Designing a minibinder for bacterial shikimate kinase

The target is bacterial shikimate kinase: MDARAILIMGNSGSGKSTLARALAERRGLAHLDLDTIAYAEPAVRDTLDASLAKLRAFASEHASSGWVAEGCYGDLVEAALARCDLLVFLDPGVERCLAHNQARPWEPHKYGSKADQDANLAMLQSWVRSYYERSDACSLAVHRRVFGAFDGPKQRVVDGAAWLREQAPSDTA

The starting binder is: MKWLEKRAKGYSEKQKELLMKMYKLYQQGEINEIFAIEEEVKDDPKLLKVFEAFIDFMEFILS

Structure prediction before any mutation:
């Protein structure tokens, strides 16, 4: 039976949004980027209650199709665990995350120019490397704690594309 | 940077010094050194707030 309420967490470059888009396309799930609900205003985190209320509204709106939500915010993922039927921790390791970020196409919705994106890449790669040592909501330490404490269905996934290929096709579409 | 200027409004001199220290480290890519500052400020609520706001800023920009 295919999961219909999926949470995906992991480092920058781990393939969260790629996997979420693929699941959404394959299984007809609605896709929520947690970046869109985590903040009250730019760079100011919303309360967990407020963010969770937005997730609940999204889940309710898409109850029949199901949903996949993805992001790095381990505190928000932890608060949302009661609503999911599968937790995926994308944990491919630092080298794959660095390679994925290096290979990203130009993202005009995030940057004003390719030069701006290229300049930001060095900082992003430093952030990716620090994942394994820091302690914030988007860190390995928090993701491992959230994953370990969850008692429901969960999987640690090294390669999201390979994992998706191993899943049975949805017969219930 | 405009976020730094906006956030620093109303900060004490000590809070501004901490913010600028963290921003220098950020510009140098010294992310782990920024997180090490928590031990220096955890017992000062006003400085801890500045530290936490900077962590939120980095998560916003780099996530």

Nothing here is measured in a laboratory; every structure and binding effect is a computed prediction.

1. We begin by swapping the binder's Asp56 to Gln, in helix 4, where the aspartate rests against the target's Arg45. So here's the deal with this mutant: it is predicted to bind about the same. Glutamine keeps the contact and hydrogen-bonds to Arg45's backbone, perhaps offsetting the lost charge. The starting design remains the incumbent, our best so far.

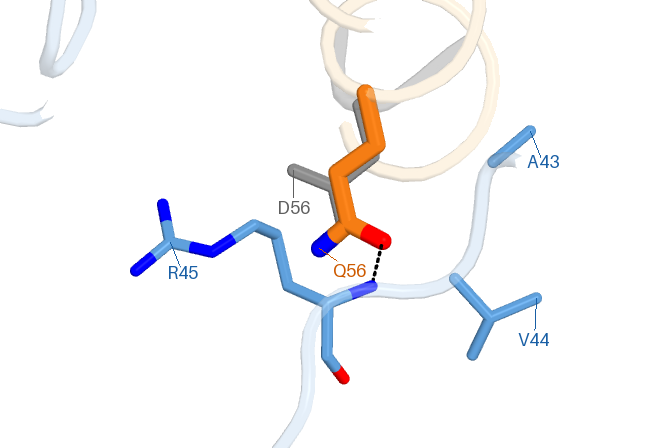
Asp56 to Gln near the target's Arg45, with the old side chain gray, the new one orange and target residues blue. Dashes in these pictures mark polar contacts in a single prediction; the text goes by what most predictions agree on, which may be fewer bonds.

2. Next is Ile31 to Asp, in helix 3, where isoleucine lies against the target's Ser126, Trp127 and Ser130. Under this swap, predicted binding is far worse. Aspartate hydrogen-bonds to Ser126 and meets the target's Met123, but leaves Trp127 and Ser130. A charged group is probably a poor substitute for hydrocarbon beside that tryptophan.

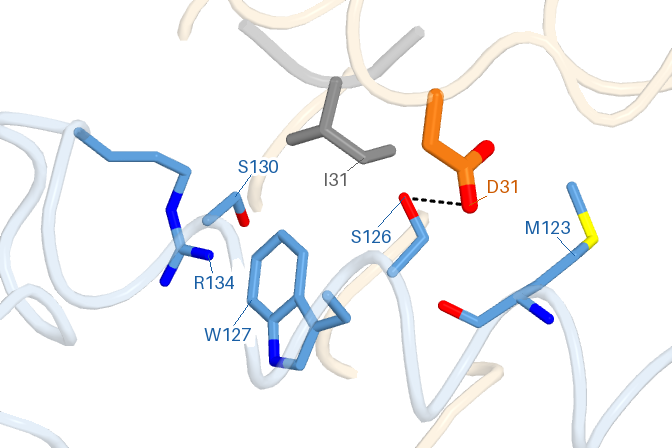
Ile31 to Asp, with the target's Met123, Ser126, Trp127 and Ser130.

3. One turn along, we swap Phe35 to Tyr. The phenylalanine contacts the target's Trp127, Arg134 and Asp136. Given the added hydroxyl, the model expects greatly diminished binding. Tyrosine hydrogen-bonds to Asp136 but loses Trp127, and the binder's Glu59 loses its hydrogen bond to the backbone of the target's Ala137. Accommodating the hydroxyl may disturb the surrounding fit.

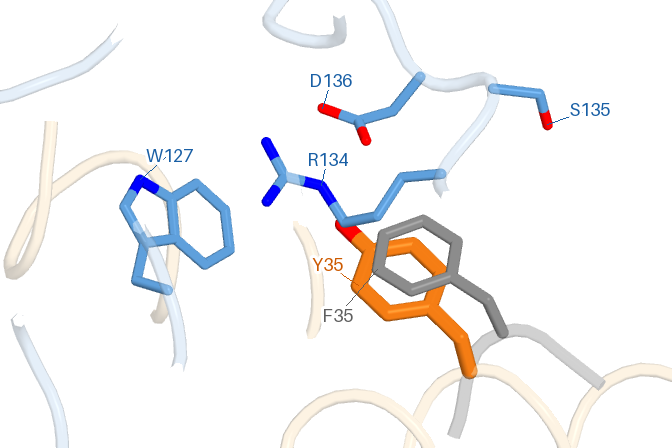
Phe35 to Tyr, with the target's Trp127, Arg134 and Asp136.

4. In helix 2, we try Tyr26 to Glu, replacing a ring that leans on the target's Met123. Here's the deal with this one: predicted binding is far worse. Glutamate only grazes the methionine, and helix 3 loses contacts with the target's Ser130, Glu133 and Asp136. Met123 likely prefers a nonpolar partner.

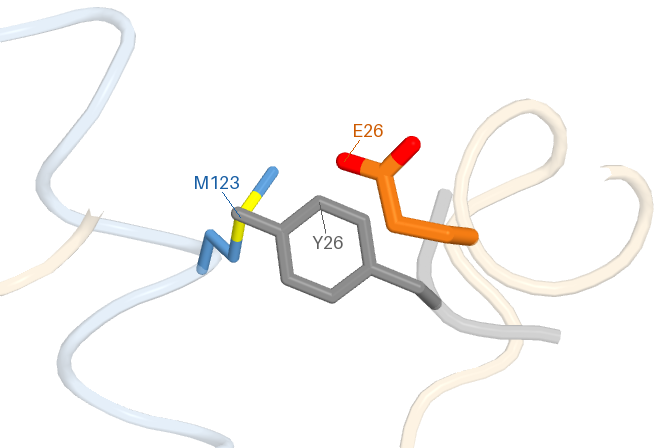
Tyr26 to Glu beside the target's Met123.

5. This mutant combines Trp3 to Tyr, in helix 1, with Gly29 to Asn, in a loop. The tryptophan touches the target's Ala43, while the glycine just brushes its Met123 and Ser126. Under these swaps, predicted binding is better. Tyr3 covers the target's Pro42 as well as Ala43, and Asn29 settles against Met123. Either closer fit could explain the gain, and both go into the new incumbent.

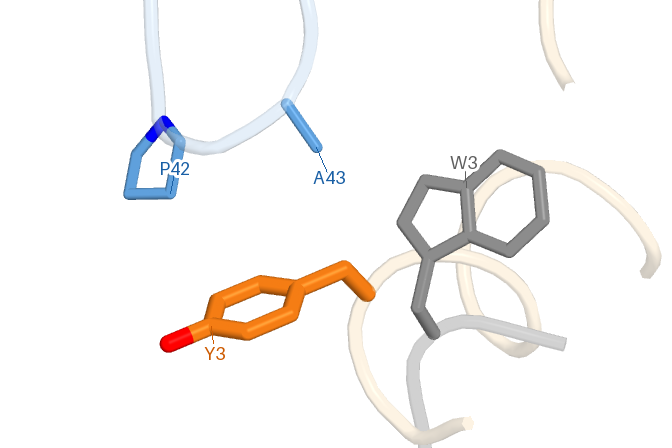
Trp3 to Tyr, with the target's Pro42 and Ala43.

6. Now take Glu59 to Met, in helix 4. The glutamate contacts the target's Trp127 and Cys138, hydrogen-bonds to its Ala137 backbone, and sits close to its like-charged Asp136. Given methionine, the model expects essentially unaltered binding. The packing survives and extends to the target's Tyr73, but the hydrogen bond goes, as does the salt bridge from binder Lys6 to target Glu41. Gains and losses may cancel, and the incumbent stays.

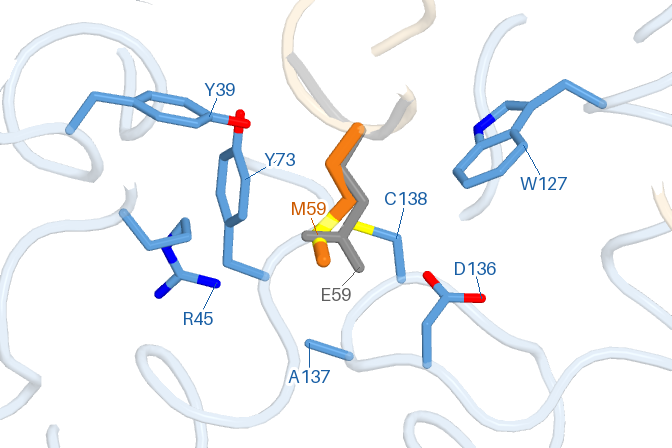
Glu59 to Met, with the target's Tyr73, Trp127, Asp136, Ala137 and Cys138.

7. We pair Lys6 to Thr with Asn29 to Ile. The lysine makes that bridge to the target's Glu41, and the asparagine lies on its Met123. The story here is that predicted binding is worse. Thr6 finds no steady partner, Ile29 hardly reaches Met123, and the binder shifts, taking its Tyr3 off the target's Pro42 and Ala43. The bridge alone is an unlikely explanation, since the previous mutant loses it harmlessly.

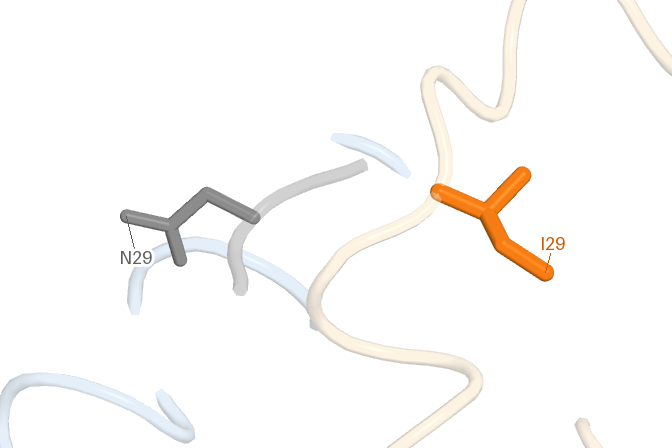
Asn29 to Ile, with the old binder laid onto the new pose and no target residue near enough to draw.

8. Here we combine Phe35 to Leu, Ile55 to Lys, Phe57 to Val and Leu62 to Ala. On the target, Phe35 contacts Trp127, Arg134 and Asp136; Ile55 and Phe57 skim Asp136 and Ala43, respectively; and Leu62 lies against Met123, Leu124 and Trp127. Under these swaps, predicted binding is worse. Lys55 reaches Trp127, but Leu35 leaves it, and Ala62 trades its packing for backbone hydrogen bonds to the target's Ser12 and Arg104. Lost nonpolar contact is a plausible cause, though no swap is isolated.

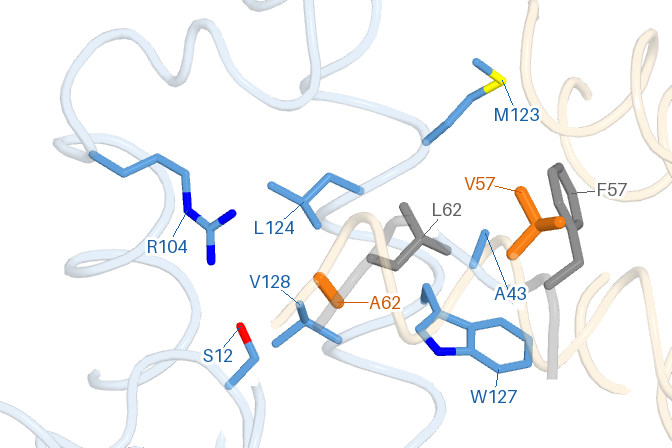
Leu62 to Ala and Phe57 to Val, with the target's Ser12, Ala43, Arg104, Met123, Leu124 and Trp127.

9. We return to the glutamate beside the target's Trp127, Asp136 and Cys138, with Glu59 to His. Given this swap, the model expects much the same binding. Histidine keeps those neighbors and hydrogen-bonds to Asp136, while the binder's Lys6 again loses its salt bridge. The position seems tolerant, and the incumbent stands.

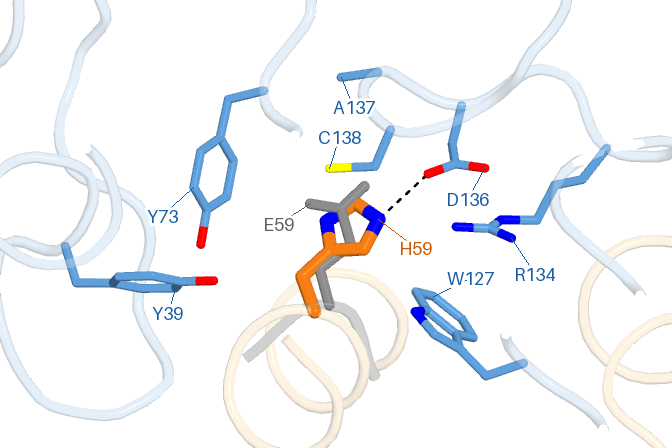
Glu59 to His, with the target's Trp127, Asp136 and Cys138.

10. Next come Tyr26 to Met, Glu59 to Tyr, Phe60 to Leu and Leu62 to Phe. Tyr26 touches the target's Met123, Glu59 its Trp127, Asp136 and Cys138, Phe60 its Tyr39, Pro42 and Ala43, and Leu62 its Met123, Leu124 and Trp127. So here's the deal: predicted binding is about the same. Each replacement keeps those partners, and Tyr59 adds the target's Tyr73 and a hydrogen bond to Asp136. Preserving nonpolar coverage probably makes the set tolerable, but it is not carried forward.

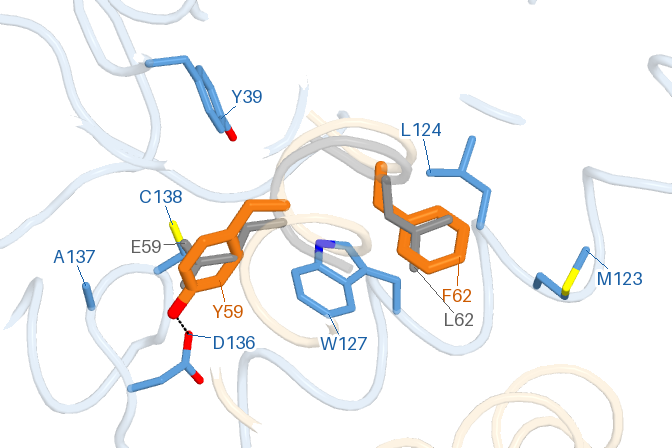
Glu59 to Tyr and Leu62 to Phe, with the target's Met123, Leu124, Trp127, Asp136 and Cys138.

11. We now swap Lys6 to Phe and Phe35 to Asn. The lysine pairs with the target's Glu41, and the phenylalanine meets its Trp127, Arg134 and Asp136. Under these swaps, predicted binding is largely unaffected. Phe6 has no lasting contact and Asn35 keeps only Arg134, though the binder's Glu38 now hydrogen-bonds to the target's Ser135 and its Ile55 reaches Trp127. These may compensate, so a ring at 35 is not essential in every setting. We keep the incumbent.

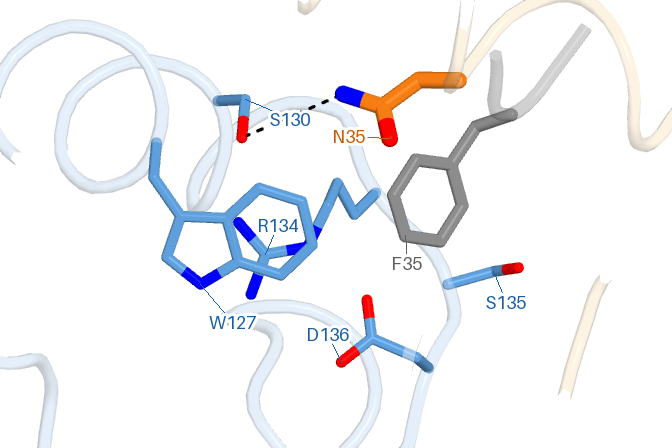
Phe35 to Asn, with the target's Trp127, Arg134, Ser135 and Asp136.

12. This mutant carries Arg7 to Lys, Met58 to Gln, Phe60 to His and Ser63 to Leu. On the target, Arg7 touches Val44 and hydrogen-bonds to Ala43's backbone, Met58 rests on Trp127, Phe60 covers Tyr39, Pro42 and Ala43, and the terminal Ser63 grazes Cys72, Tyr73, Lys110 and Trp127. Given these swaps, the model expects greatly diminished binding. It cannot place the binder reliably, so there are no new contacts to read. Making 58 and 60 more polar may contribute.

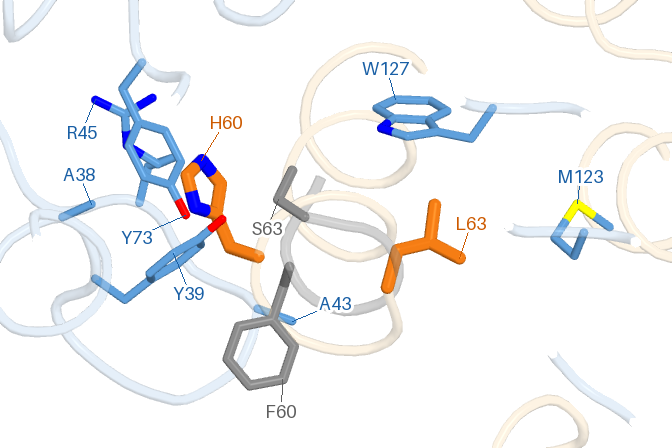
Ser63 to Leu and Phe60 to His, laid onto the incumbent's pose near the target's Tyr39, Ala43, Tyr73 and Trp127.

13. Back in helix 3, we try Ile31 to Val. The isoleucine here contacts the target's Met123, Ser126, Trp127 and Ser130. The deal with this mutant is that it is predicted to bind better. Valine keeps all those partners, while the binder's Tyr26 gains a hydrogen bond to the target's Asn120, and its Asn29 gains hydrogen bonds with Met123 and Ser126. Trimming one carbon may let these neighbors settle closer. This is our new incumbent.

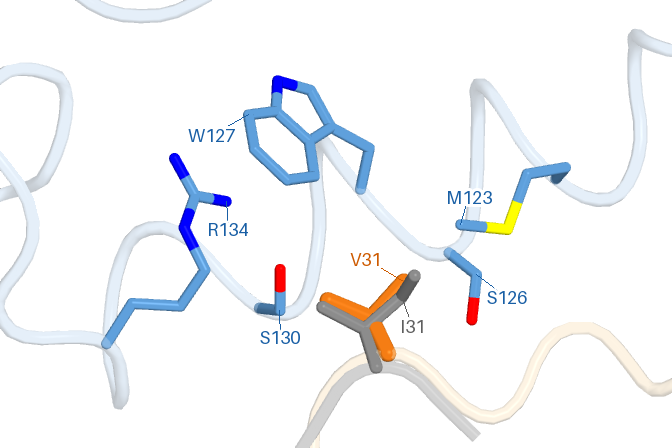
Ile31 to Val, with the target's Met123, Ser126, Trp127 and Ser130.

14. At the same spot, against the target's Met123, Ser126, Trp127 and Ser130, we swap Val31 to Tyr. Under this swap, predicted binding is far worse. Tyrosine loses Trp127 and Ser130, and the hydrogen bond from binder Tyr26 to target Asn120 disappears. Taken with aspartate, isoleucine and valine, this suggests a tight site suited to something small and nonpolar.

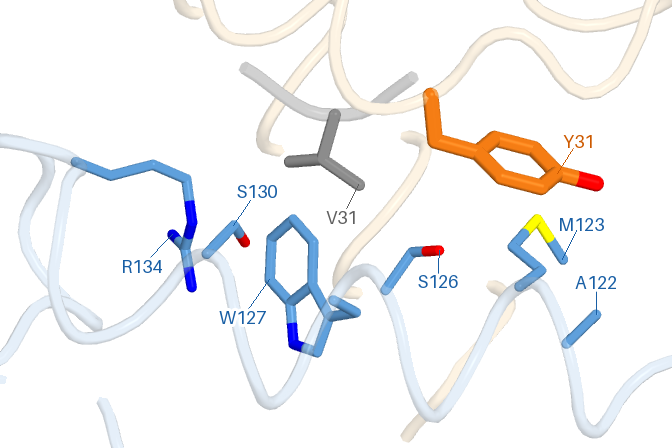
Val31 to Tyr, with the target's Met123, Ser126, Trp127 and Ser130.

15. In helix 4, we pair Met58 to Trp with Ile61 to Gln. The methionine lies on the target's Trp127, and the isoleucine against its Lys110 and Tyr111, with a backbone hydrogen bond to the latter. Given this pair, the model expects sharply diminished binding. No trustworthy arrangement emerges. Crowding at 58 or lost nonpolar contact at 61 could be responsible, and we cannot separate them.

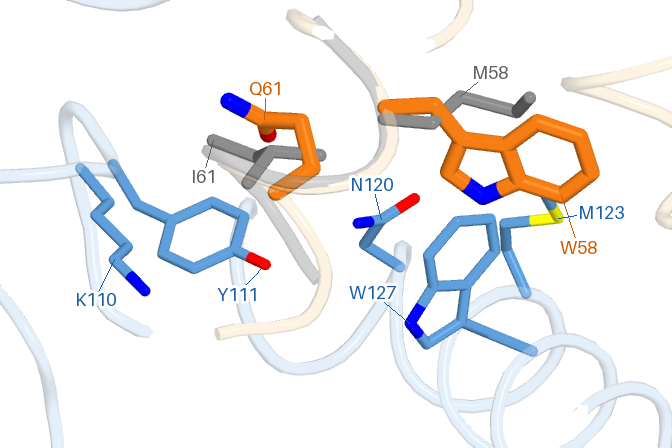
Ile61 to Gln and Met58 to Trp, laid onto the incumbent's pose near the target's Lys110, Tyr111 and Trp127.

16. Now we combine Asn32 to Leu, Glu59 to Lys, Ile61 to Leu and Leu62 to Phe. Asn32 hydrogen-bonds to the target's Glu133, and Glu59 salt-bridges its Arg45 while sitting near its Asp136. Ile61 contacts the target's Lys110 and Tyr111, and Leu62 its Met123, Leu124 and Trp127. Here's the deal: predicted binding is better. Leu32 lies against the target's Ser130 and Glu133, Lys59 salt-bridges Asp136, Leu61 makes only glancing contact, and Phe62 keeps leucine's partners. Turning repulsion into attraction at 59 is an appealing explanation, but that swap is not isolated. All four enter the new incumbent.

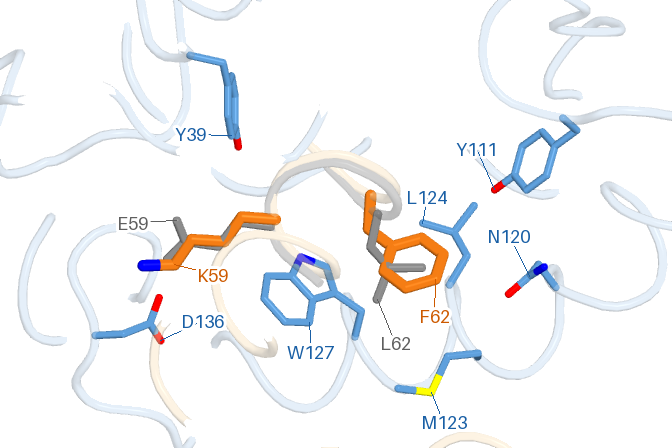
Glu59 to Lys and Leu62 to Phe, with the target's Met123, Leu124, Trp127 and Asp136.

17. Next are Arg7 to Lys, Tyr26 to Trp, Lys59 to Glu and Phe60 to Met. On the target, Arg7 touches Val44, Tyr26 engages Asn120 and Met123, Lys59 pairs with Asp136, and Phe60 covers Tyr39, Pro42 and Ala43. Under these swaps, predicted binding is worse. Met60 keeps its contacts, but Lys7 scarcely reaches Val44 and Trp26 loses the Asn120 hydrogen bond. Glu59 bridges to the target's Arg45 yet again faces Asp136's like charge. Any of these changes might contribute.

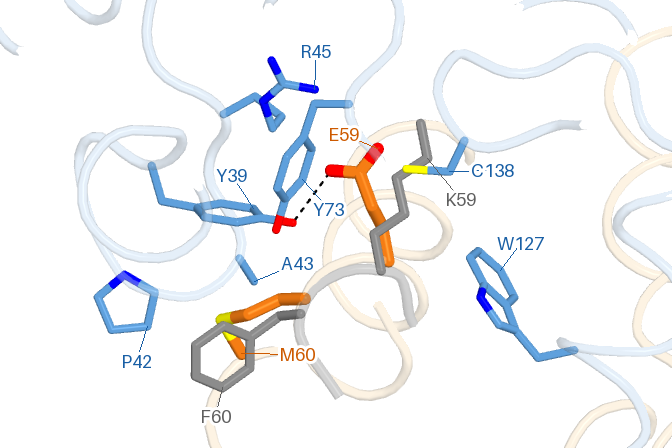
Lys59 to Glu and Phe60 to Met, with the target's Tyr39, Pro42, Ala43, Arg45 and Trp127.

18. In helix 1, we swap Glu5 to Lys, at a position with no consistent target contact. Given this charge reversal, the model expects essentially unaltered binding. Lysine finds no partner either, which probably explains the indifference. The incumbent stays.

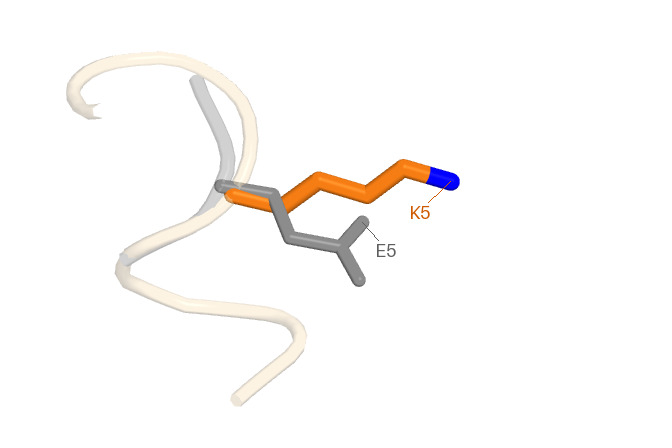
Glu5 to Lys, with no target residue near enough to draw.

19. This mutant has Arg7 to Phe, Phe60 to Val, Leu61 to Tyr and Ser63 to Asp. Arg7 touches the target's Val44, Phe60 covers its Tyr39, Pro42 and Ala43, Leu61 skims its Arg104, Lys110 and Tyr111, and Ser63's backbone hydrogen-bonds to Lys110. So here's the deal: predicted binding is worse. Tyr61 takes over the Lys110 bond, and Asp63 hydrogen-bonds to the target's Ser12 and Trp127. But Phe7 has no steady contact, Val60 keeps only Tyr39, and the binder's Tyr3 leaves Pro42 and Ala43. Uncovering that target loop likely outweighs the new bonds.

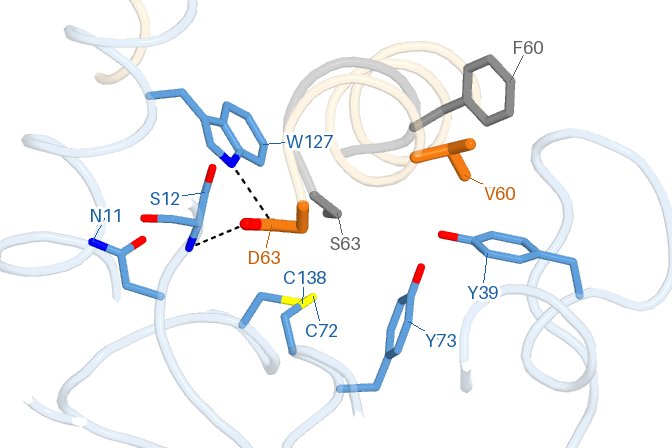
Ser63 to Asp and Phe60 to Val, with the target's Ser12, Tyr39, Cys72 and Trp127.

The best design overall is mutant 16, with a confidently modelled interface and predicted binding far better than the start's. It carries Trp3 to Tyr, Gly29 to Asn, Ile31 to Val, Asn32 to Leu, Glu59 to Lys, Ile61 to Leu and Leu62 to Phe.

Its sequence is: MKYLEKRAKGYSEKQKELLMKMYKLYQQNEVLEIFAIEEEVKDDPKLLKVFEAFIDFMKFLFS

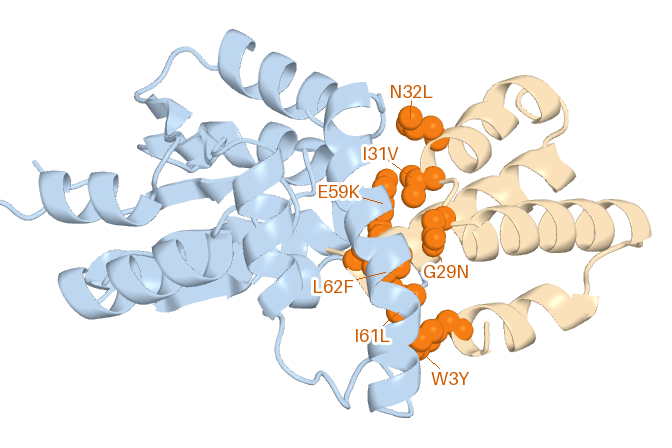
The final complex, with the target pale blue, the binder pale orange and side chains that differ from the start as orange spheres.

So what does this target want? The predictions favor nonpolar coverage of its helix bearing Met123 and Trp127, supplied by the binder's Tyr26, Val31, Phe35, Met58 and Phe62. The clearest preference is for a small, branched hydrocarbon at 31. Position 62 accepts leucine or phenylalanine, and methionine is the safest choice at 58, though its replacements are never tested alone. Binder Tyr26 and Asn29 add hydrogen bonds along this helix, and Leu32 extends the packing.

The predictions also favor covering the target's loop from Tyr39 to Arg45, with binder Tyr3, Arg7 and a sizable nonpolar residue at 60. Binder position 59 is permissive, with lysine a reasonable match for the target's Asp136. On the binder, they argue against acids at 26 and 31, tyrosine at 31 or 35, and giving up nonpolar contact merely to gain a hydrogen bond.